# Shaping a minibinder against bacterial hypoxanthine phosphoribosyltransferase

The target is a bacterial hypoxanthine phosphoribosyltransferase: MHDDIKTVLLTKEEIDARVQEMGKQIAADYAGKELVVIVLLKGAAWFATDLTRAIDMPLRVDFMVASSYGNGTSTSGSVKVKLDVSEDIKGKDVLVIDDIIDSGVTFASITDMLRHYKPATLKTAALCDKAERRVNGLEADYVGFKIPDEFVVGYGLDYAGDYRNLPFIGILKPAVYARK

The starting design is a minibinder of 67 residues: GSSERYEEYISEFYEKLLEAAKNLSDADVLEKILGFALEVSRKTGMPLEEALEIFAEGYKEYKRARR

Here is the predicted structure of the unmutated complex.
Amino acid sequence: MHDDIKTVLLTKEEIDARVQEMGKQIAADYAGKELVVIVLLKGAAWFATDLTRAIDMPLRVDFMVASSYGNGTSTSGSVKVKLDVSEDIKGKDVLVIDDIIDSGVTFASITDMLRHYKPATLKTAALCDKAERRVNGLEADYVGFKIPDEFVVGYGLDYAGDYRNLPFIGILKPAVYARK
Amino acid sequence: GSSERYEEYISEFYEKLLEAAKNLSDADVLEKILGFALEVSRKTGMPLEEALEIFAEGYKEYKRARR
């Protein structure tokens, strides 16, 4: 697995330090509020586990599983929700956690859908932001790292299901996905 | 090997999850969900995505039943 890594982009130590910093800021921002965290499974599970433990305040955790469609069964920009939220988030302060935001299309669809439940506030956190890949004007409210347009894996991020359990974020060697 | 073998592992870890949930915050339970999903996936070959969904849904139902 490590032999497939061109460069370690973010070490375990760098990620840990940033997550603690983000957790402290989020706890300060939501002090005294009813915070509901929504984890976008599966890749965000690693980041969310560390981040929610770094947010030193009471909070509830809920889960969503969604996949993007091609241009098929839904309107443009829609996603299929396999597992929807079950907490009553109406009137609550909601934070959506994702691992990486690149084009922003799935992110926009999920946040638009969640607004229909009428939370008091809706904000977003992403560990990694590939802003160069963005096709809309969306920005996460909390961003761990702005990263270059590289093929990254580790800390929940995968290629074909592999590399999720690497404790760091690394740039995958081109030969791995070019099958050479 | 059959769906019954998966069910035995799922039942075992689900009971551990519920016991942990009695005294843990949601954030601590999330850590348990990830850990148990990884173990089930490793032991059974079940895709990690499926295992995470099972434990996440189970915990949601546990919380709903306690209300």

Every structure and binding effect described here comes from computational prediction, and none has been measured.

## Along the binder's second helix

What happens when Leu34→Gly removes a side chain from the binder's second helix? The variant ranks worse than the starting design, which remains the incumbent, the best design so far. Leu34 rests against the target's Ala45 and Trp46, and with glycine there the binder has no reliable predicted placement. Glycine leaves that nonpolar surface uncovered and also tends to loosen a helix, so either effect could contribute.

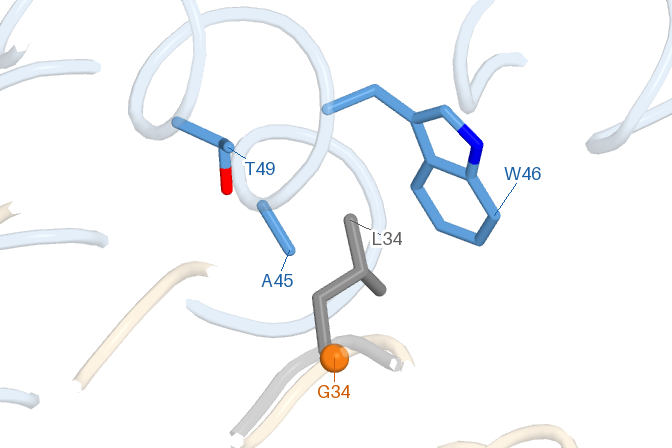
Leu34→Gly near the target's Ala45, Trp46 and Thr49, with the old side chain in gray, the new residue in orange and target residues in blue. Throughout, dashed lines are the polar contacts of just the one model drawn; the text follows the consensus of the predictions, so the two can differ.

Does adding a negative charge farther along the helix, with Ser41→Glu, make a difference? It ranks about the same, and the incumbent stays. Neither serine nor glutamate keeps a steady contact with the target, so the new charge apparently has no partner to attract or repel.

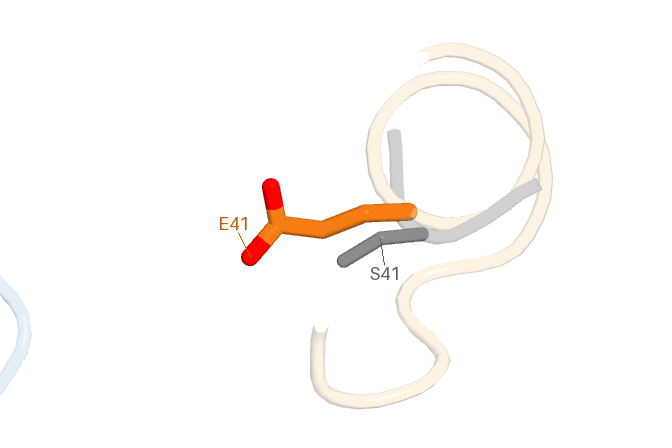
Ser41→Glu, with no target residue near enough to be drawn.

And if Leu38→Gln puts a polar side chain between those two positions? The ranking is essentially unchanged, so leucine is kept. Leu38 lies against the target's Trp46, whereas glutamine only grazes the ring. Since that contact can fade at no evident cost, it probably contributes little.

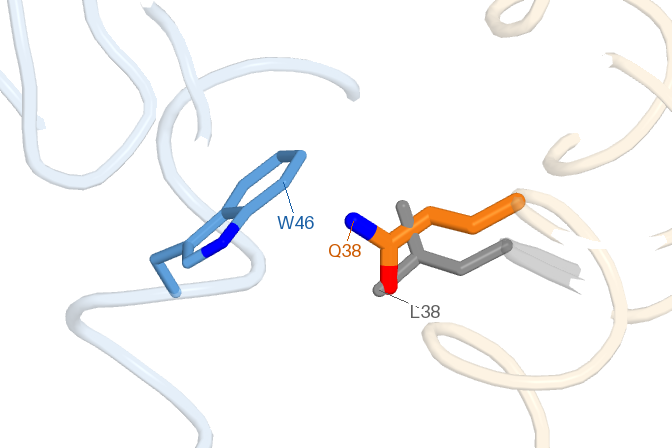
Leu38→Gln beside the target's Trp46.

What about pairing Leu30→Gln in the second helix with Leu48→Val in the third? This variant ranks worse and is set aside. In the incumbent, Leu30 nestles among the target's Ala48, Thr49 and Phe63, while the binder's Leu48 meets the target's Trp46. The variant yields no trustworthy bound arrangement. Burying a polar amide in largely nonpolar surroundings is a plausible cost, but the pair cannot tell us which mutation is responsible.

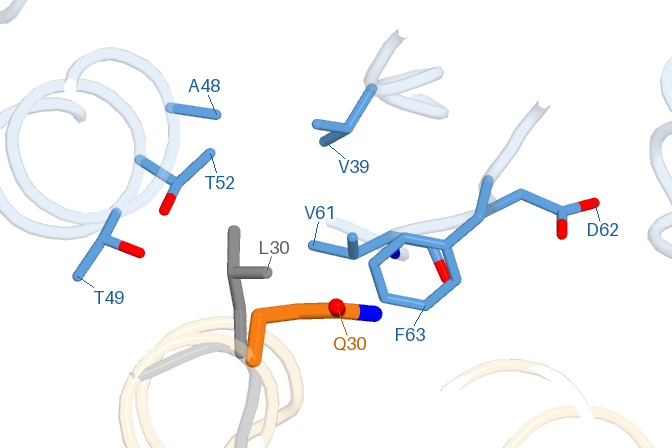
Leu30→Gln among target residues including Ala48, Thr49, Val61 and Phe63.

How does the binder fare with a methyl group at position 34, through Leu34→Ala? It ranks worse, and leucine stays. As with glycine, the binder can no longer be placed with confidence. Alanine suits helices well, so backbone flexibility alone is unlikely to explain both results. The simpler inference is that this position needs enough nonpolar bulk to reach the target's Ala45 and Trp46.

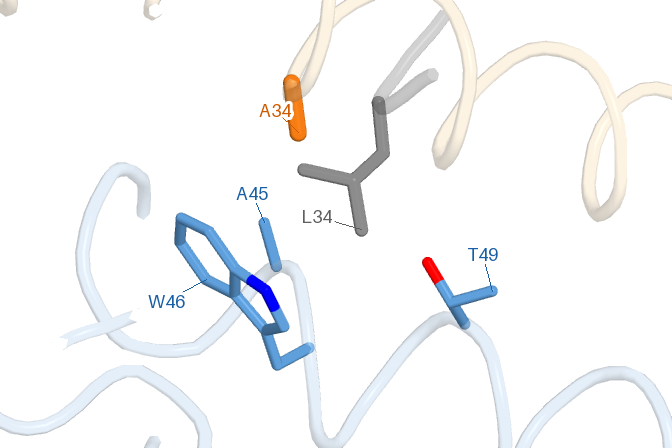
Leu34→Ala facing the target's Ala45, Trp46 and Thr49.

Suppose two alanines grow, with Ala27→Val in the second helix and Ala56→Met in the third: what follows? The pair ranks worse, and neither is retained. Ala27 sits against the target's Thr52 and Arg53, and Ala56 against its Phe63, but how the enlarged variant would dock is uncertain. One or both sites may be too tight for a larger residue, and valine's branching is also less favorable in a helix.

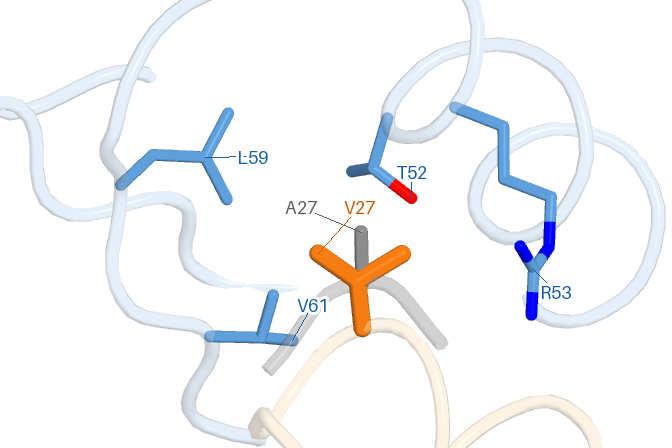
Ala27→Val near the target's Thr52, Arg53, Leu59 and Val61.

## Around the target's Lys42, Val61 and Phe63

How much can one methylene group matter, when Glu49→Asp shortens an acid in the binder's third helix? The variant ranks far better and becomes the incumbent. Glu49 lies along the target's Lys42 and forms a salt bridge with it. Asp49 still touches Lys42, but its salt bridge is with the target's Arg164, even though this leaves it near the like charge of the target's Asp158.

Other contacts shift too. The binder's Glu53 now leans on Lys42, and its Leu38 leaves the target's Trp46 for Asn165. The mutation alone accounts for the gain, although the new salt bridge may be only part of the mechanism: the shorter acid seems to let this whole region settle differently.

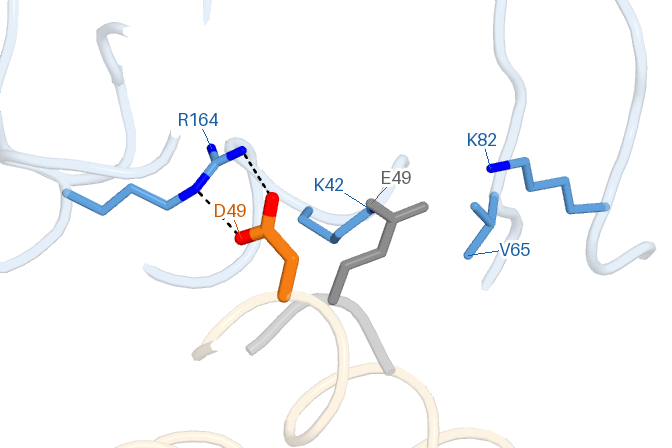
Glu49→Asp with the target's Lys42, Val65, Lys82 and Arg164.

With Asp49 carried forward, what does Leu30→Gly do in the second helix? It ranks far worse, leaving the incumbent in place. Leucine's contacts with the target's Ala48, Thr49 and Phe63 disappear, and the binder is modelled in a different pose, where Gly30 merely brushes the target's Pro174, Tyr177 and Ala178. This single mutation suggests that Leu30 anchors the binder at its site, perhaps steadying the helix as well.

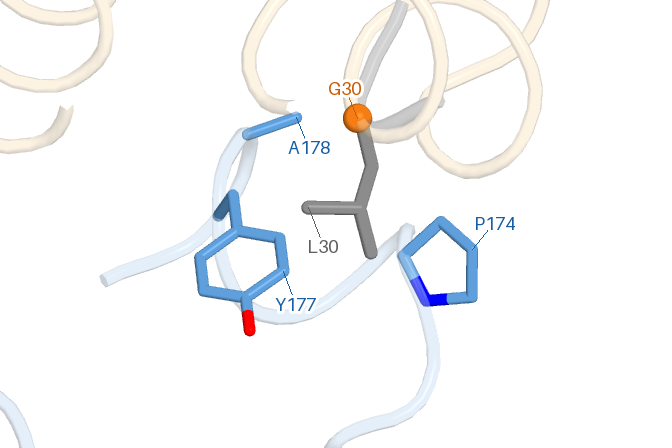
Leu30→Gly with the target's Pro174, Tyr177 and Ala178.

What if Asp49→Glu restores the longer acid while Glu53→Phe adds an aromatic ring one turn along the third helix? Together they rank far worse and are discarded. Glu49 touches the target's Lys42 but lacks the bridge to Arg164. Phe53 reaches the target's Leu83, giving up glutamate's contact with Val65 and its salt bridge to Lys42. The binder's Leu38 also returns from Asn165 to Trp46. Undoing the earlier gain could explain much of the drop, so the separate effect of phenylalanine is unknown.

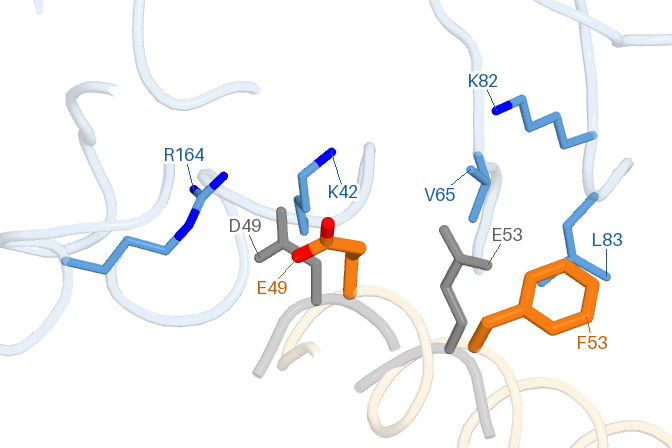
Asp49→Glu and Glu53→Phe with the target's Lys42, Val65, Lys82, Leu83 and Arg164.

How does the second helix respond to a charge reversal, Asp26→Arg, combined with Leu38→Phe? The result ranks far worse, and the incumbent holds. Asp26 fits against the target's Arg60 and Val61 and hydrogen-bonds to the Val61 backbone, while Leu38 touches the target's Asn165. No dependable complex emerges for the variant. Arginine might look attractive because the target's Glu87 is close to Asp26, but it would also bring a positive charge beside Arg60. That repulsion, a lost hydrogen bond or crowding by Phe38 could each play a part.

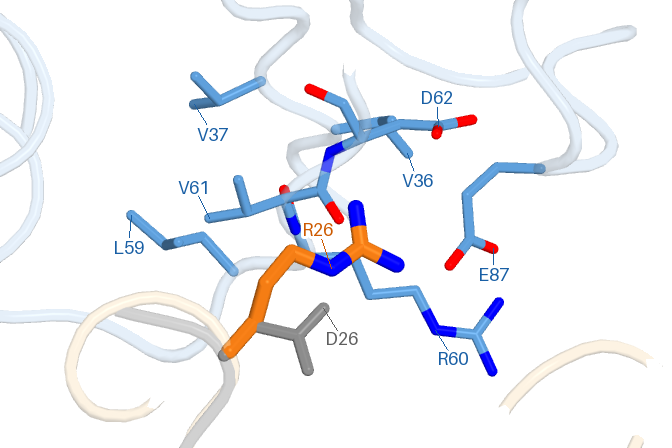
Asp26→Arg near target residues including Arg60, Val61, Asp62 and Glu87.

## The target's Arg53 and the binder's first helix

What comes of trading an acid for a methyl group in the second helix, with Glu31→Ala? This variant ranks better and takes over as the incumbent. Glu31 contacts the target's Thr49 and forms a salt bridge with Arg53, whereas alanine simply rests against Arg53.

Lost contacts do not by themselves explain a gain. Alanine may stabilize the helix or avoid the cost of stripping water from a charged group, and the binder's Asp28 already offers Arg53 an acidic partner. A salt bridge in a model does not guarantee that the residue is the best choice for its position.

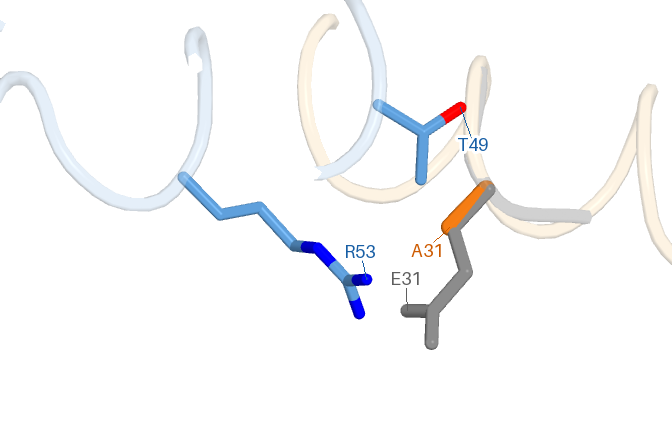
Glu31→Ala beside the target's Thr49 and Arg53.

Does Ser2→Arg, at the beginning of the first helix, alter a design that now carries Ala31 and Asp49? The variant ranks about level with the incumbent and is not adopted. Neither residue makes lasting contact with the target, which probably explains why the added size and charge have so little effect.

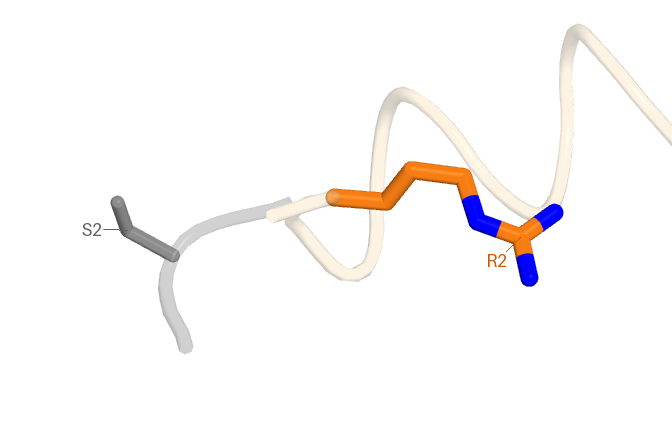
Ser2→Arg, with no target residue close enough to show.

## The target's Asp62 to Ser86 and the binder's periphery

What happens when Lys60→Arg exchanges one base for another in the third helix, and Arg67→Trp changes the binder's terminal residue? The combination ranks far worse and is dropped. Lys60 forms a salt bridge with the target's Asp62 and hydrogen-bonds to Ser86 and to the backbone of Phe63 and Asp84. Arginine keeps the salt bridge and still lies against Phe63 and Leu83, but those hydrogen bonds vanish.

Position 67 has no steady target contact in either design, so suspicion falls on position 60, although the mutation is not isolated. Lysine's compact ammonium group may fit a cluster of oxygen atoms that arginine's broad, flat tip cannot.

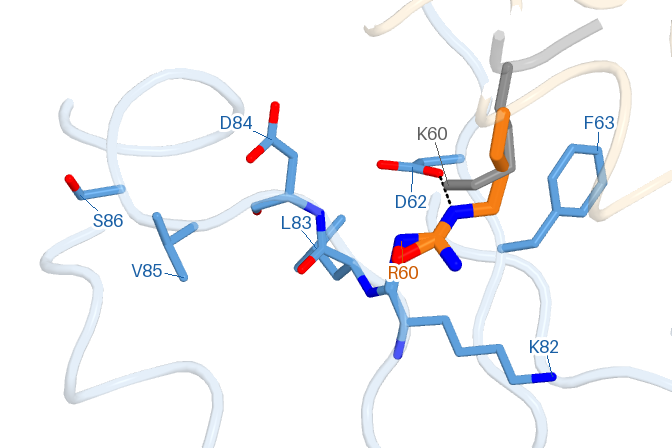
Lys60→Arg among target residues including Asp62, Phe63, Leu83, Asp84 and Ser86.

Would a nonpolar residue in the first helix, Glu12→Ile, change the picture? The ranking hardly moves, and glutamate stays. Position 12 does not steadily engage the target with either side chain, consistent with this helix lying away from the interface.

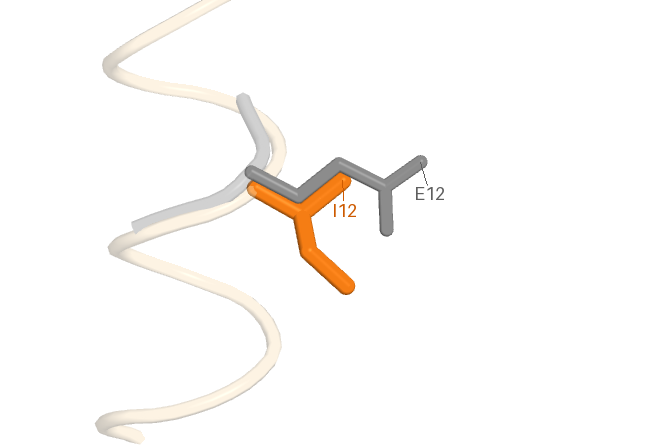
Glu12→Ile, with no target residue in drawing range.

And how does Lys60→Arg fare alongside Leu30→Tyr in the second helix? This pair ranks far worse, so the incumbent is unchanged. The prediction gives no convincing placement from which to read new contacts. Tyrosine may be too large or polar for leucine's seat among the target's Ala48, Thr49 and Phe63, and arginine may again forfeit lysine's hydrogen bonds. Both variants containing Arg60 fall a long way, but each carries another mutation.

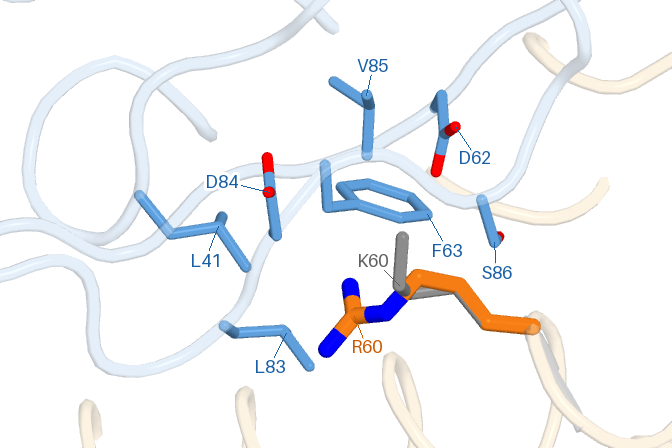
Lys60→Arg with target residues including Leu41, Asp62, Phe63, Asp84 and Ser86.

## The third helix against the target's Trp46 and Phe63

What results from trimming two side chains in the third helix, with Leu48→Val and Tyr59→Phe? The variant ranks better and replaces the incumbent. Leu48 touches the target's Trp46 and Arg164, while valine keeps only the contact with Trp46. Tyr59 skims the target's Phe63, and phenylalanine lightly touches Val61 as well. Meanwhile the binder's Leu52 gains contact with the target's Ala45.

A smaller residue at 48 may let the helix sit more snugly, or losing the hydroxyl at 59 may suit the nonpolar surroundings. Neither mutation can be credited alone. Val48 also appears in the earlier, worse variant with Gln30, which makes glutamine the likelier cause there, though the surrounding design differs.

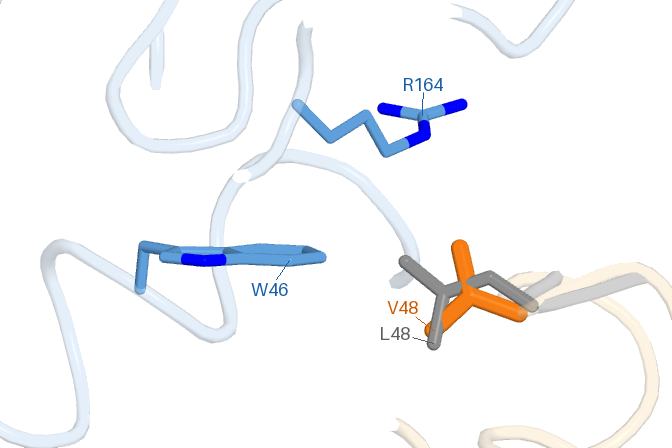
Leu48→Val beside the target's Trp46 and Arg164.

## The whole interface

This last incumbent is the best design overall. It carries Glu31→Ala, Leu48→Val, Glu49→Asp and Tyr59→Phe, ranks far better than the start, and has a confidently predicted interface.

Its sequence is: GSSERYEEYISEFYEKLLEAAKNLSDADVLAKILGFALEVSRKTGMPVDEALEIFAEGFKEYKRARR

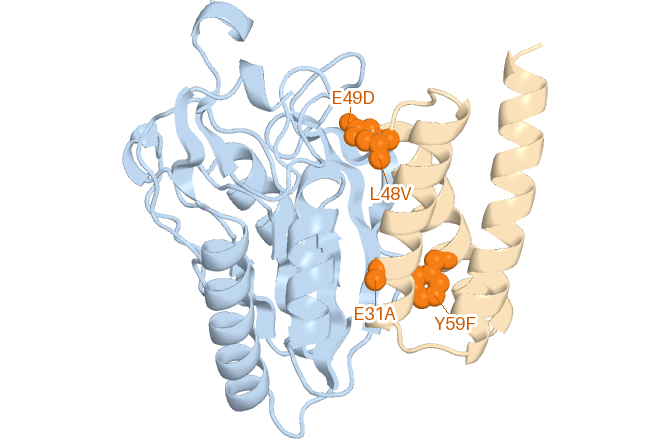
The final complex, with the target in pale blue, the binder in pale orange and the side chains that differ from the start as orange spheres.

So what does this target want from a binder? The predictions favor a nonpolar center, with the binder's Leu30 against the target's Ala48, Thr49, Val61 and Phe63, and its Leu34 against Ala45 and Trp46. The binder's Ile33, Leu52 and Ala56 extend that surface. Alanine is preferred to glutamate at binder position 31, and Val48 and Phe59 are favored as a pair.

Around that center, the predictions favor charged side chains of a particular length and shape. A short acid at binder position 49 pairs with the target's Arg164, and glutamate at 53 pairs with Lys42 and Lys82. Lysine at 60 reaches the target's Asp62 and nearby backbone oxygens, while aspartates at 26 and 28 engage its Val61 backbone and Arg53, respectively.

The predictions argue against shrinking the binder's Leu30 or Leu34. With less certainty, because the evidence comes from paired mutations, they also disfavor glutamine or tyrosine at 30, arginine at 60, Arg26 with Phe38, and enlarging Ala27 and Ala56 together. The mutations tried at binder positions 2, 12 and 41, which make no steady contact with the target, leave predicted binding about where it was.